The target is a WGR domain-containing protein from Burkholderiaceae.

Target sequence: MSEKRPQPSERHPTTADDYDVFCGEQIDSAGRYFGLLRIRRKYDGRIIYPFEGCSRAGPCATGPEARREALALADALIRADIATPEP

Starting nanobody (VHH), numbered sequentially along the chain: EVQLVESGGRLVRTGGSLRLSCAASGDISSIIIIGWFRQAPGKEREVVAEIRTKDGRTWHADFVKGRFTISRDNAKNTVYLQMNSLKPEDTAVYYCAAEGVIEELIEYSHWGQGTQVTVSS

Structure prediction before any mutation:
């Protein structure tokens, strides 16, 4: 098959344009940092994160680490949802 | 503790307009998102619109887009839902709700008691 990788528009959008993403951080009472994340799919309003049984982003030693984990999680969840959208 | 009080619900005719208010009090600095929900008899509660308290970014459900607008007045700690071009299917109890952090997750944690909106033919 072609050596050319699929263009993003050919498979599905991979950006946050179709999703509203909130990313923040919080420190717990033990001094551990967690990434705060909320993802809403714009066109139907479905909450992609959080969901029942979901993992947290963290714990991390620093706020920047926790934020980076939250952003990585958001990217992974959005990519997965674009590939196989939740009904 | 956070308290949310809705007001403004009443009977209106099809095509009419109405503005709902949600007054927030208590420890409001912990609130990240305020939303409007509605529930018609025998149906599941559904989200109508949301506003982020920090930057004012909004989201509206497609079934109200162009007709309903969420907004806020930071000086009064009040969030509004302007409802235009009302239809009978908009008949529902409208709830204000606030999201905060619960166990490292952002979830709706506080709910008002609701205000009835009835749209007649």
């Amino acid at each position: 098959m072609s050596e050319k990788r699929p263009q993003p528009s050919e498979r599905h959008p991979t950006t946050a344009d179709d999703y509203d993403v909130f990313c923040g951080e919080q420190i717990d009472s033990a001094g551990r940092y967690f990434g705060l994340l909320r993802i809403r799919r714009k066109y139907d309003g479905r909450i992609i994160y959080p969901f029942e049984g979901c993992s947290r982003a963290g714990p991390c030693a620093t706020g920047p680490e926790a934020r980076r984990e939250a952003l990585a999680l958001a990217d992974a969840l959005i990519r997965a949802d674009i590939a196989t959208p939740e009904p | 503790e956070v308290q949310l009080v809705e007001s403004g619900g009443r009977l209106v005719r099809t095509g009419g307009s109405l503005r709902l208010s949600c007054a927030a009090s208590g420890d409001i600095s912990s609130i990240i998102i305020i939303g409007w929900f509605r529930q018609a008899p025998g149906k599941e509660r559904e989200v109508v619109a949301e506003i982020r308290t920090k930057d004012g970014r909004t989201w509206h459900a497609d079934f109200v887009k162009g007709r309903f607008t969420i907004s806020r007045d930071n000086a009064k700690n009040t969030v509004y839902l302007q409802m235009n071009s009302l239809k009978p299917e908009d008949t529902a109890v409208y709830y204000c709700a606030a999201e905060g952090v619960i166990e490292e997750l952002i979830e709706y944690s506080h709910w008002g008691q609701g205000t009835q909106v009835t749209v007649s033919s």

All structures and outcomes are computed rather than measured, with each change judged from a predicted interface.

## Candidate 1: E50Y/E104L

Binder E50, in CDR2, forms salt bridges with target R38 and R40, while E104, in CDR3, rests against target F34 near the like-charged D28. Predicted affinity falls far below that of the starting design. No reliable pose emerges, and loss of the salt bridges is a plausible cause.

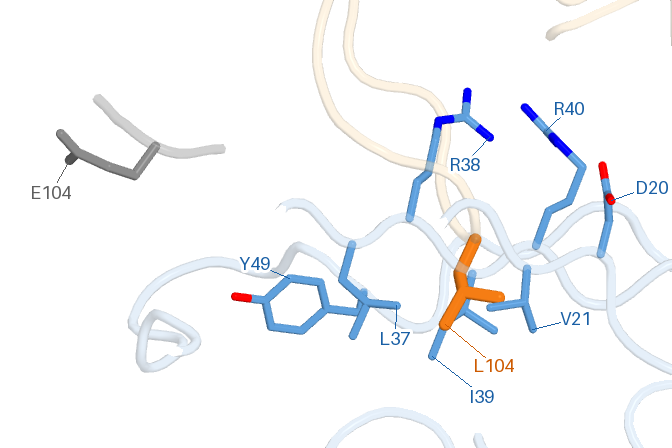
E104L is overlaid on the earlier pose, with the old side chain gray, the new one orange and target residues, including R38, R40 and Y49, blue. Throughout, dashed lines are the polar contacts of just the one model drawn; the description keeps to bonds found in a majority of the models.

## Candidate 2: R57S/L105R

In CDR2, R57 has no stable partner, whereas CDR3 residue L105 nestles among target Y49, P50, C54 and R56. The candidate ranks far worse than the incumbent. Its placement is uncertain, but arginine probably suits this largely nonpolar patch poorly, especially beside target R56.

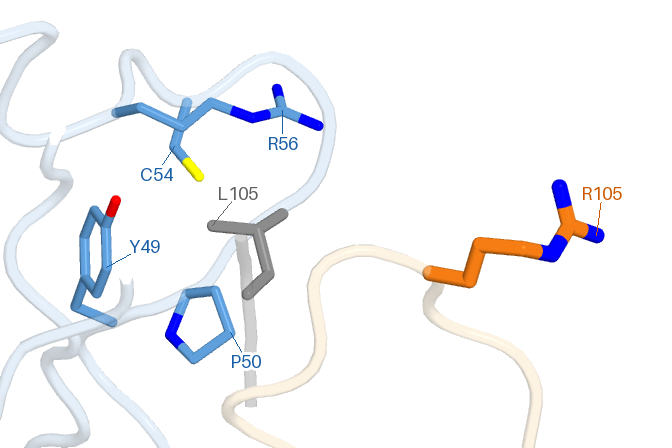
L105R is overlaid on the earlier pose beside target Y49, P50, C54 and R56.

## Candidate 3: R52L/E104Q

CDR2 residue R52 only grazes target D20, V21 and F22, and binder E104 lies on target F34 near D28. Predicted affinity rises, and both changes are carried forward. L52 settles against target F22, Q104 keeps the F34 contact, and binder R57 gains a hydrogen bond to the target V21 backbone. Better packing or relief of charge repulsion could contribute.

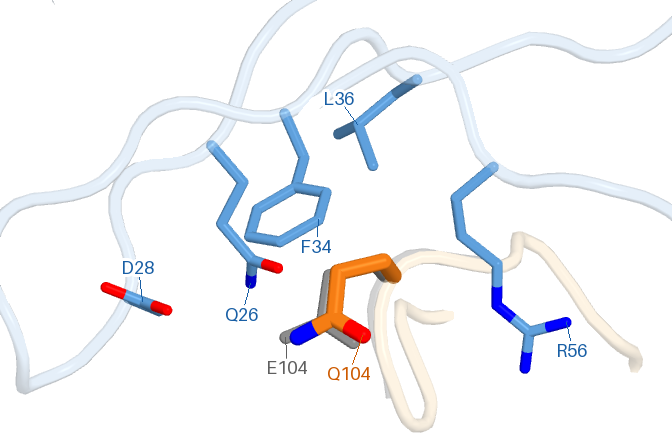
E104Q is shown with target D28, F34 and R56.

## Candidate 4: R57S/Q104G

Binder R57 now bonds to the target V21 backbone, and Q104 contacts target F34. The pair underperforms heavily in silico. S57 finds no lasting partner, G104 merely brushes the target, and binder L105 loses target P50. Lost side-chain contacts or a more flexible CDR3 may be responsible.

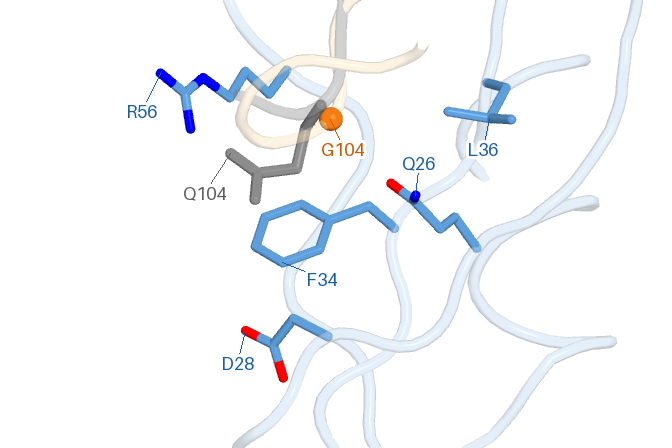
Q104G is shown with target Q26, F34 and L36.

## Candidate 5: I33F/Q104E

I33, in CDR1, lies against target R38, and binder Q104 against target F34. This candidate outperforms the incumbent in silico and replaces it. F33 reaches target F22 as well as R38, while the restored E104 stays on F34. An aromatic ring suits both a neighboring ring and an arginine, which may explain the gain, although the changes are not separated.

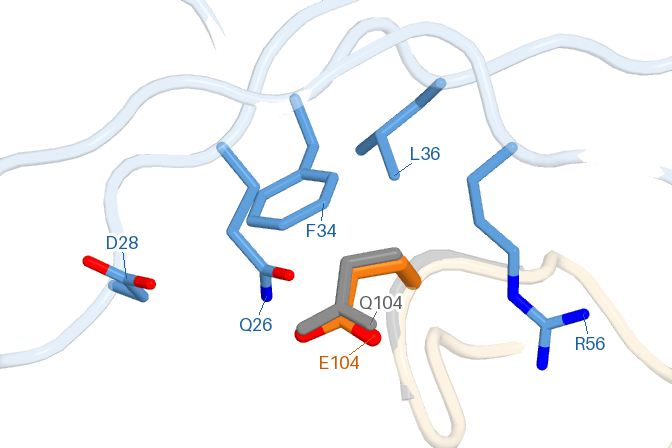
Q104E appears beside target D28, F34 and R56.

## Candidate 6: I32P/L105H

CDR1 residue I32 touches target F22, and binder L105 occupies the patch around target Y49 and P50. The result is a large predicted loss, with no dependable pose. Proline may distort CDR1, and the more polar histidine may be a poor substitute for leucine.

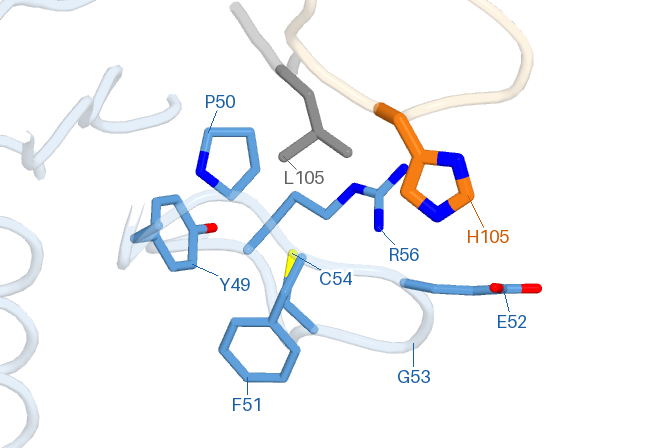
L105H is superimposed on the earlier pose near target Y49, P50, C54 and R56.

## Candidate 7: L52R/E99A

Binder L52 contacts target F22, and E99, in CDR3, forms a salt bridge with target R38. Predicted affinity is higher, making this the incumbent. R52 retains F22, A99 has no stable contact, and binder R57 trades its backbone bond for a salt bridge with target D20. Binder E50 loses its packing against target R40 but keeps the salt bridge, and binder I106 loses target L36. The new charge pair may outweigh these losses, particularly since E50 still pairs with R38.

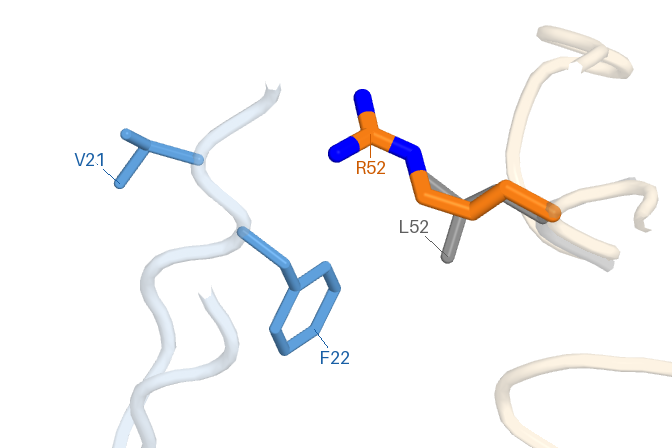
L52R is shown with target V21 and F22.

## Candidate 8: R57T/L105Q

Binder R57 pairs with target D20, and L105 contacts target Y49, P50, C54 and R56. Predicted affinity falls sharply. T57 loses the salt bridge, while Q105 hydrogen-bonds to Y49 and keeps P50 but gives up C54 and R56. The added bond apparently cannot repay what is lost.

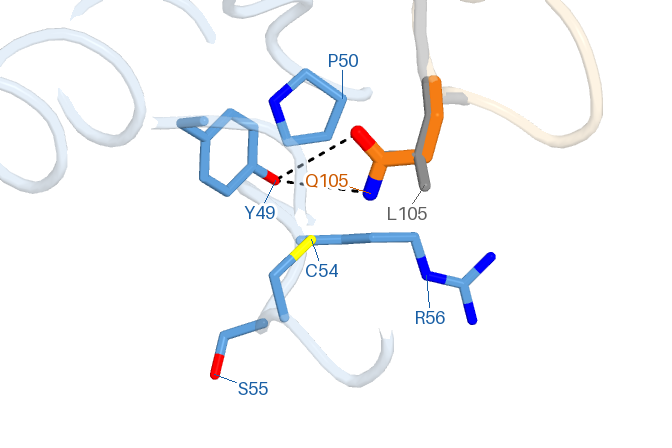
L105Q appears among target Y49, P50, C54 and R56.

## Candidate 9: R52E/I106F

Binder R52 rests on target F22, and CDR3 residue I106 on target F22 and R38. The candidate ranks far worse. Both new residues keep these contacts, F106 adds target L36 and L37, and binder R57 regains the target V21 backbone. The contacts do not explain the loss.

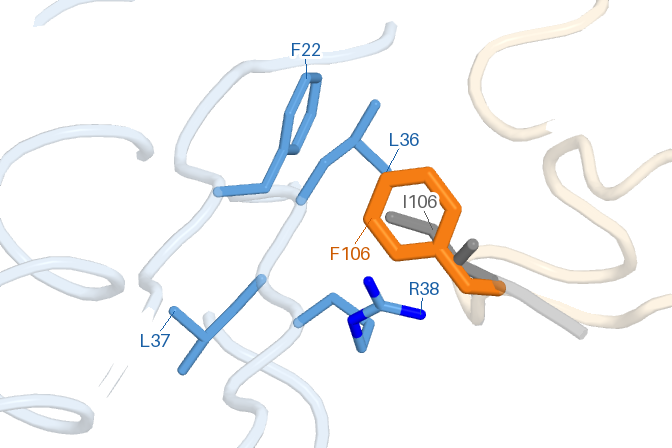
I106F is shown with target F22, L36, L37 and R38.

## Candidate 10: E50Y/L105F

Aromatic residues replace binder E50, the partner of target R38 and R40, and L105, which sits by target Y49 and P50. Predicted affinity is much lower, and the complex cannot be modelled confidently. Tyrosine lacks the complementary charge, and phenylalanine may be too bulky for the leucine site.

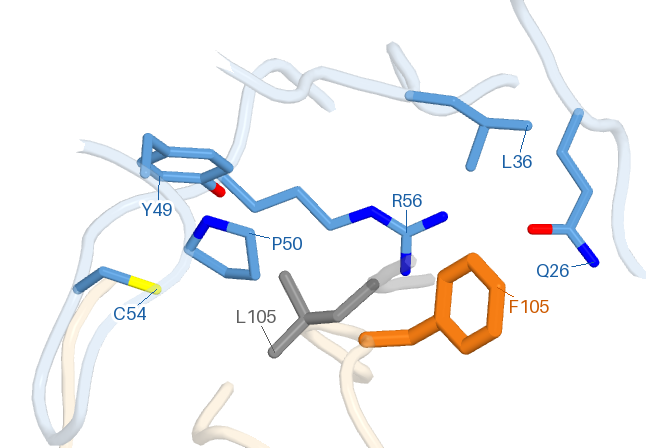
L105F appears with target Y49, P50, C54 and R56.

## Candidate 11: E104D/L105H

Binder E104 contacts target F34, while its neighbor L105 spans target Y49, P50, C54 and R56. A large predicted loss follows. D104 leaves F34 for a salt bridge with R56, H105 retains only Y49 and P50, and binder E103 loses its backbone hydrogen bond to R56. The new charge pair seems a poor exchange for the loop's original fit.

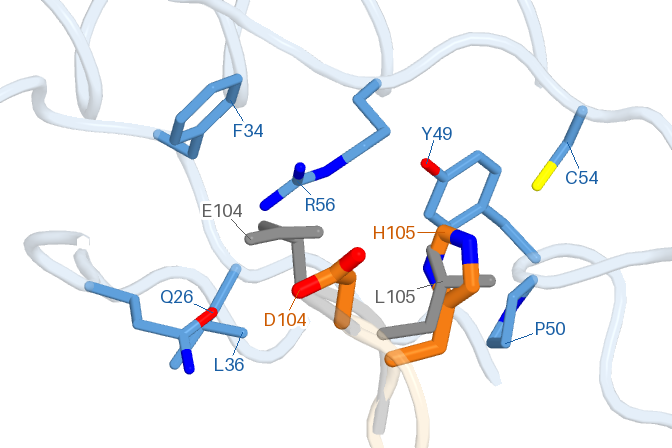
E104D/L105H is shown with target F34, Y49, P50 and R56.

## Candidate 12: E104R/L105R

Arginines replace binder E104, on target F34, and L105, in the patch bordered by target R56. The candidate underperforms by a wide margin in silico. No trustworthy pose is found, possibly because the added positive charges are repelled by R56.

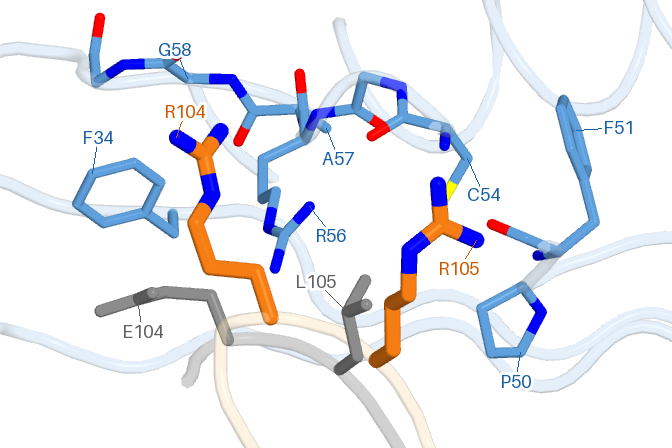
E104R/L105R is overlaid on the earlier pose with target F34, P50, C54 and R56.

## Candidate 13: E104G/L105R

The same binder positions, facing target F34 and the Y49 patch, become glycine and arginine. Predicted affinity falls steeply, and the pose is unresolved. Every candidate carrying L105R fares this way, which implicates that change, although it is never tested alone.

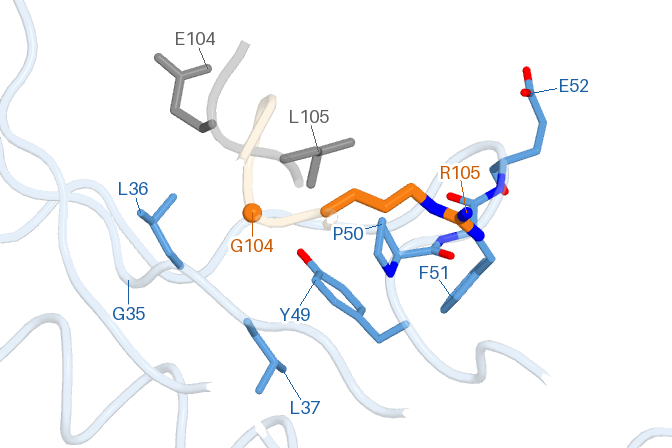
E104G/L105R is superimposed on the earlier pose near target L36, Y49 and P50.

## Candidate 14: E50D/R57L

Binder E50 bridges to target R38 and R40, and binder R57 to target D20. This pair ranks far below the incumbent and yields no reliable pose. Aspartate keeps the charge but may lack the reach, while leucine cannot form a salt bridge with D20.

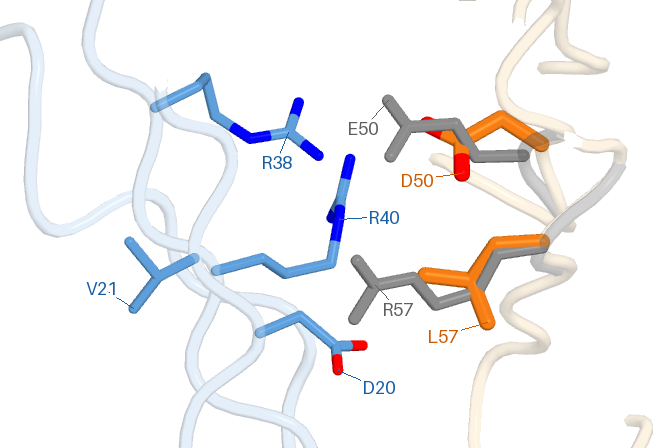
E50D/R57L is overlaid on the earlier pose with target D20, V21, R38 and R40.

## Candidate 15: E50Y/I106K

Binder E50 pairs with target R38 and R40, and I106 lies against target F22 and R38. Predicted affinity is far lower. The binding geometry is uncertain, but removing an acid and adding a base near these arginines is probably unfavorable.

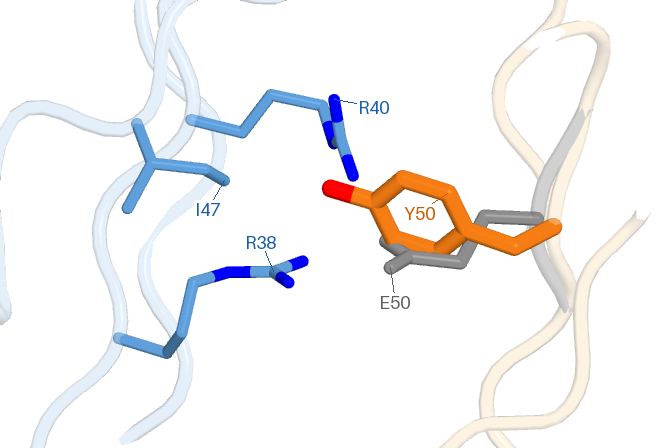
E50Y is superimposed on the earlier pose beside target R38, R40 and I47.

## Candidate 16: R52I/V101I

Binder R52 touches target F22, and V101, in CDR3, touches target Q26 and L36. The outcome is a large predicted loss. Both isoleucines keep those partners, but binder R57 loses its salt bridge to target D20, and binder I106 shifts from target R38 to L36. The cost may therefore be indirect.

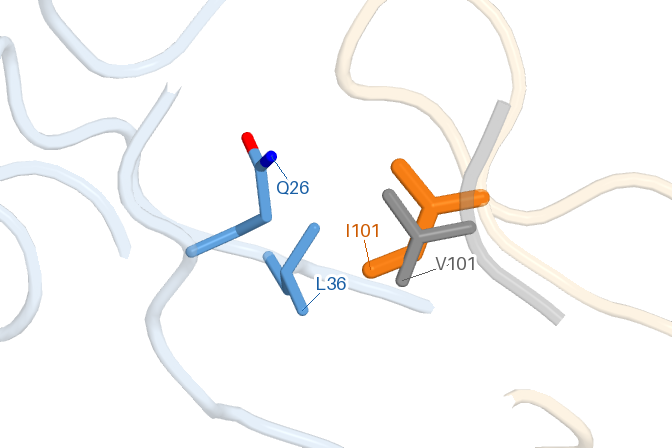
V101I is shown with target Q26 and L36.

## Candidate 17: F33R/E50V

Binder F33 contacts target F22 and R38, while E50 pairs with target R38 and R40. The candidate ranks much worse and cannot be placed with confidence. Losing the ring and the acid while adding positive charge likely spoils the match to this basic surface.

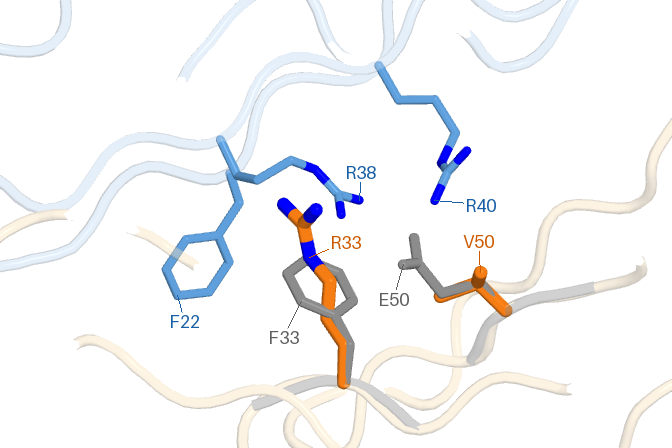
F33R/E50V is overlaid on the earlier pose with target F22, R38 and R40.

## Candidate 18: E103D/E104T

In CDR3, E103 makes a backbone hydrogen bond to target R56, and E104 rests on target F34. Predicted affinity is essentially unchanged, so the incumbent stays. Both contacts persist, and R56 gains a salt bridge from D103 and a hydrogen bond from T104. These additions may only offset the cost of displacing water.

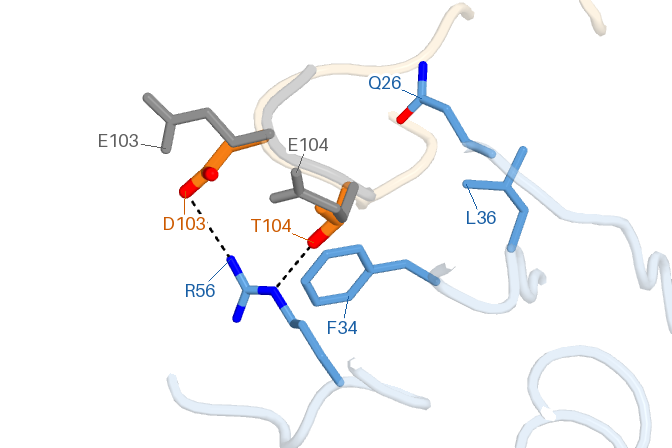
E103D/E104T appears with target Q26, F34, L36 and R56.

## What the predictions favor

The best design overall is candidate 7: EVQLVESGGRLVRTGGSLRLSCAASGDISSIIFIGWFRQAPGKEREVVAEIRTKDGRTWHADFVKGRFTISRDNAKNTVYLQMNSLKPEDTAVYYCAAAGVIEELIEYSHWGQGTQVTVSS

It ranks far better than the start. Because positions 52 and 104 return to their starting residues, the whole predicted gain comes from I33F/E99A.

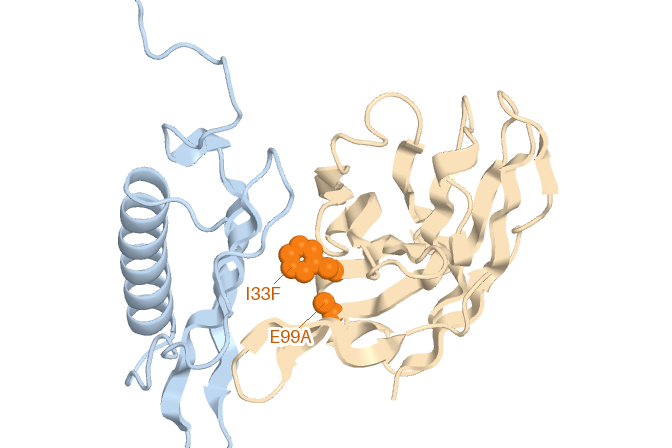
The final complex shows the target in pale blue and the binder in pale orange, with the I33F and E99A side chains as orange spheres.

The predictions favor a binder that covers the nonpolar side chains of the target's strands and complements the charges beside them. Binder I32, F33, R52 and I106 gather around target F22, with aromatic F33 and aliphatic I106 also meeting target R38, while V101 covers target Q26 and L36. Glutamate at binder position 50 pairs with target R38 and R40, and arginine at 57 with target D20. An additional acid at 99 appears unnecessary. Binder W59 contacts target R40, G45 and the K42 backbone, and framework D62 pairs with target R11, but neither position is varied.

In CDR3, the predictions favor leucine at 105 against target Y49, P50, C54 and R56. Binder positions 103 and 104 appear more tolerant: well-ranked designs carry either acid at 103, and glutamate, glutamine or threonine at 104, each touching target F34.

The predictions argue against replacing binder E50, R57 or L105, placing glycine at 104, or adding positive charge at 33, 105 or 106. Extra bulk at 101 or 106 also accompanies large predicted losses. Since all changes come in pairs, these preferences are inferences, best supported where the same outcome recurs with different partners.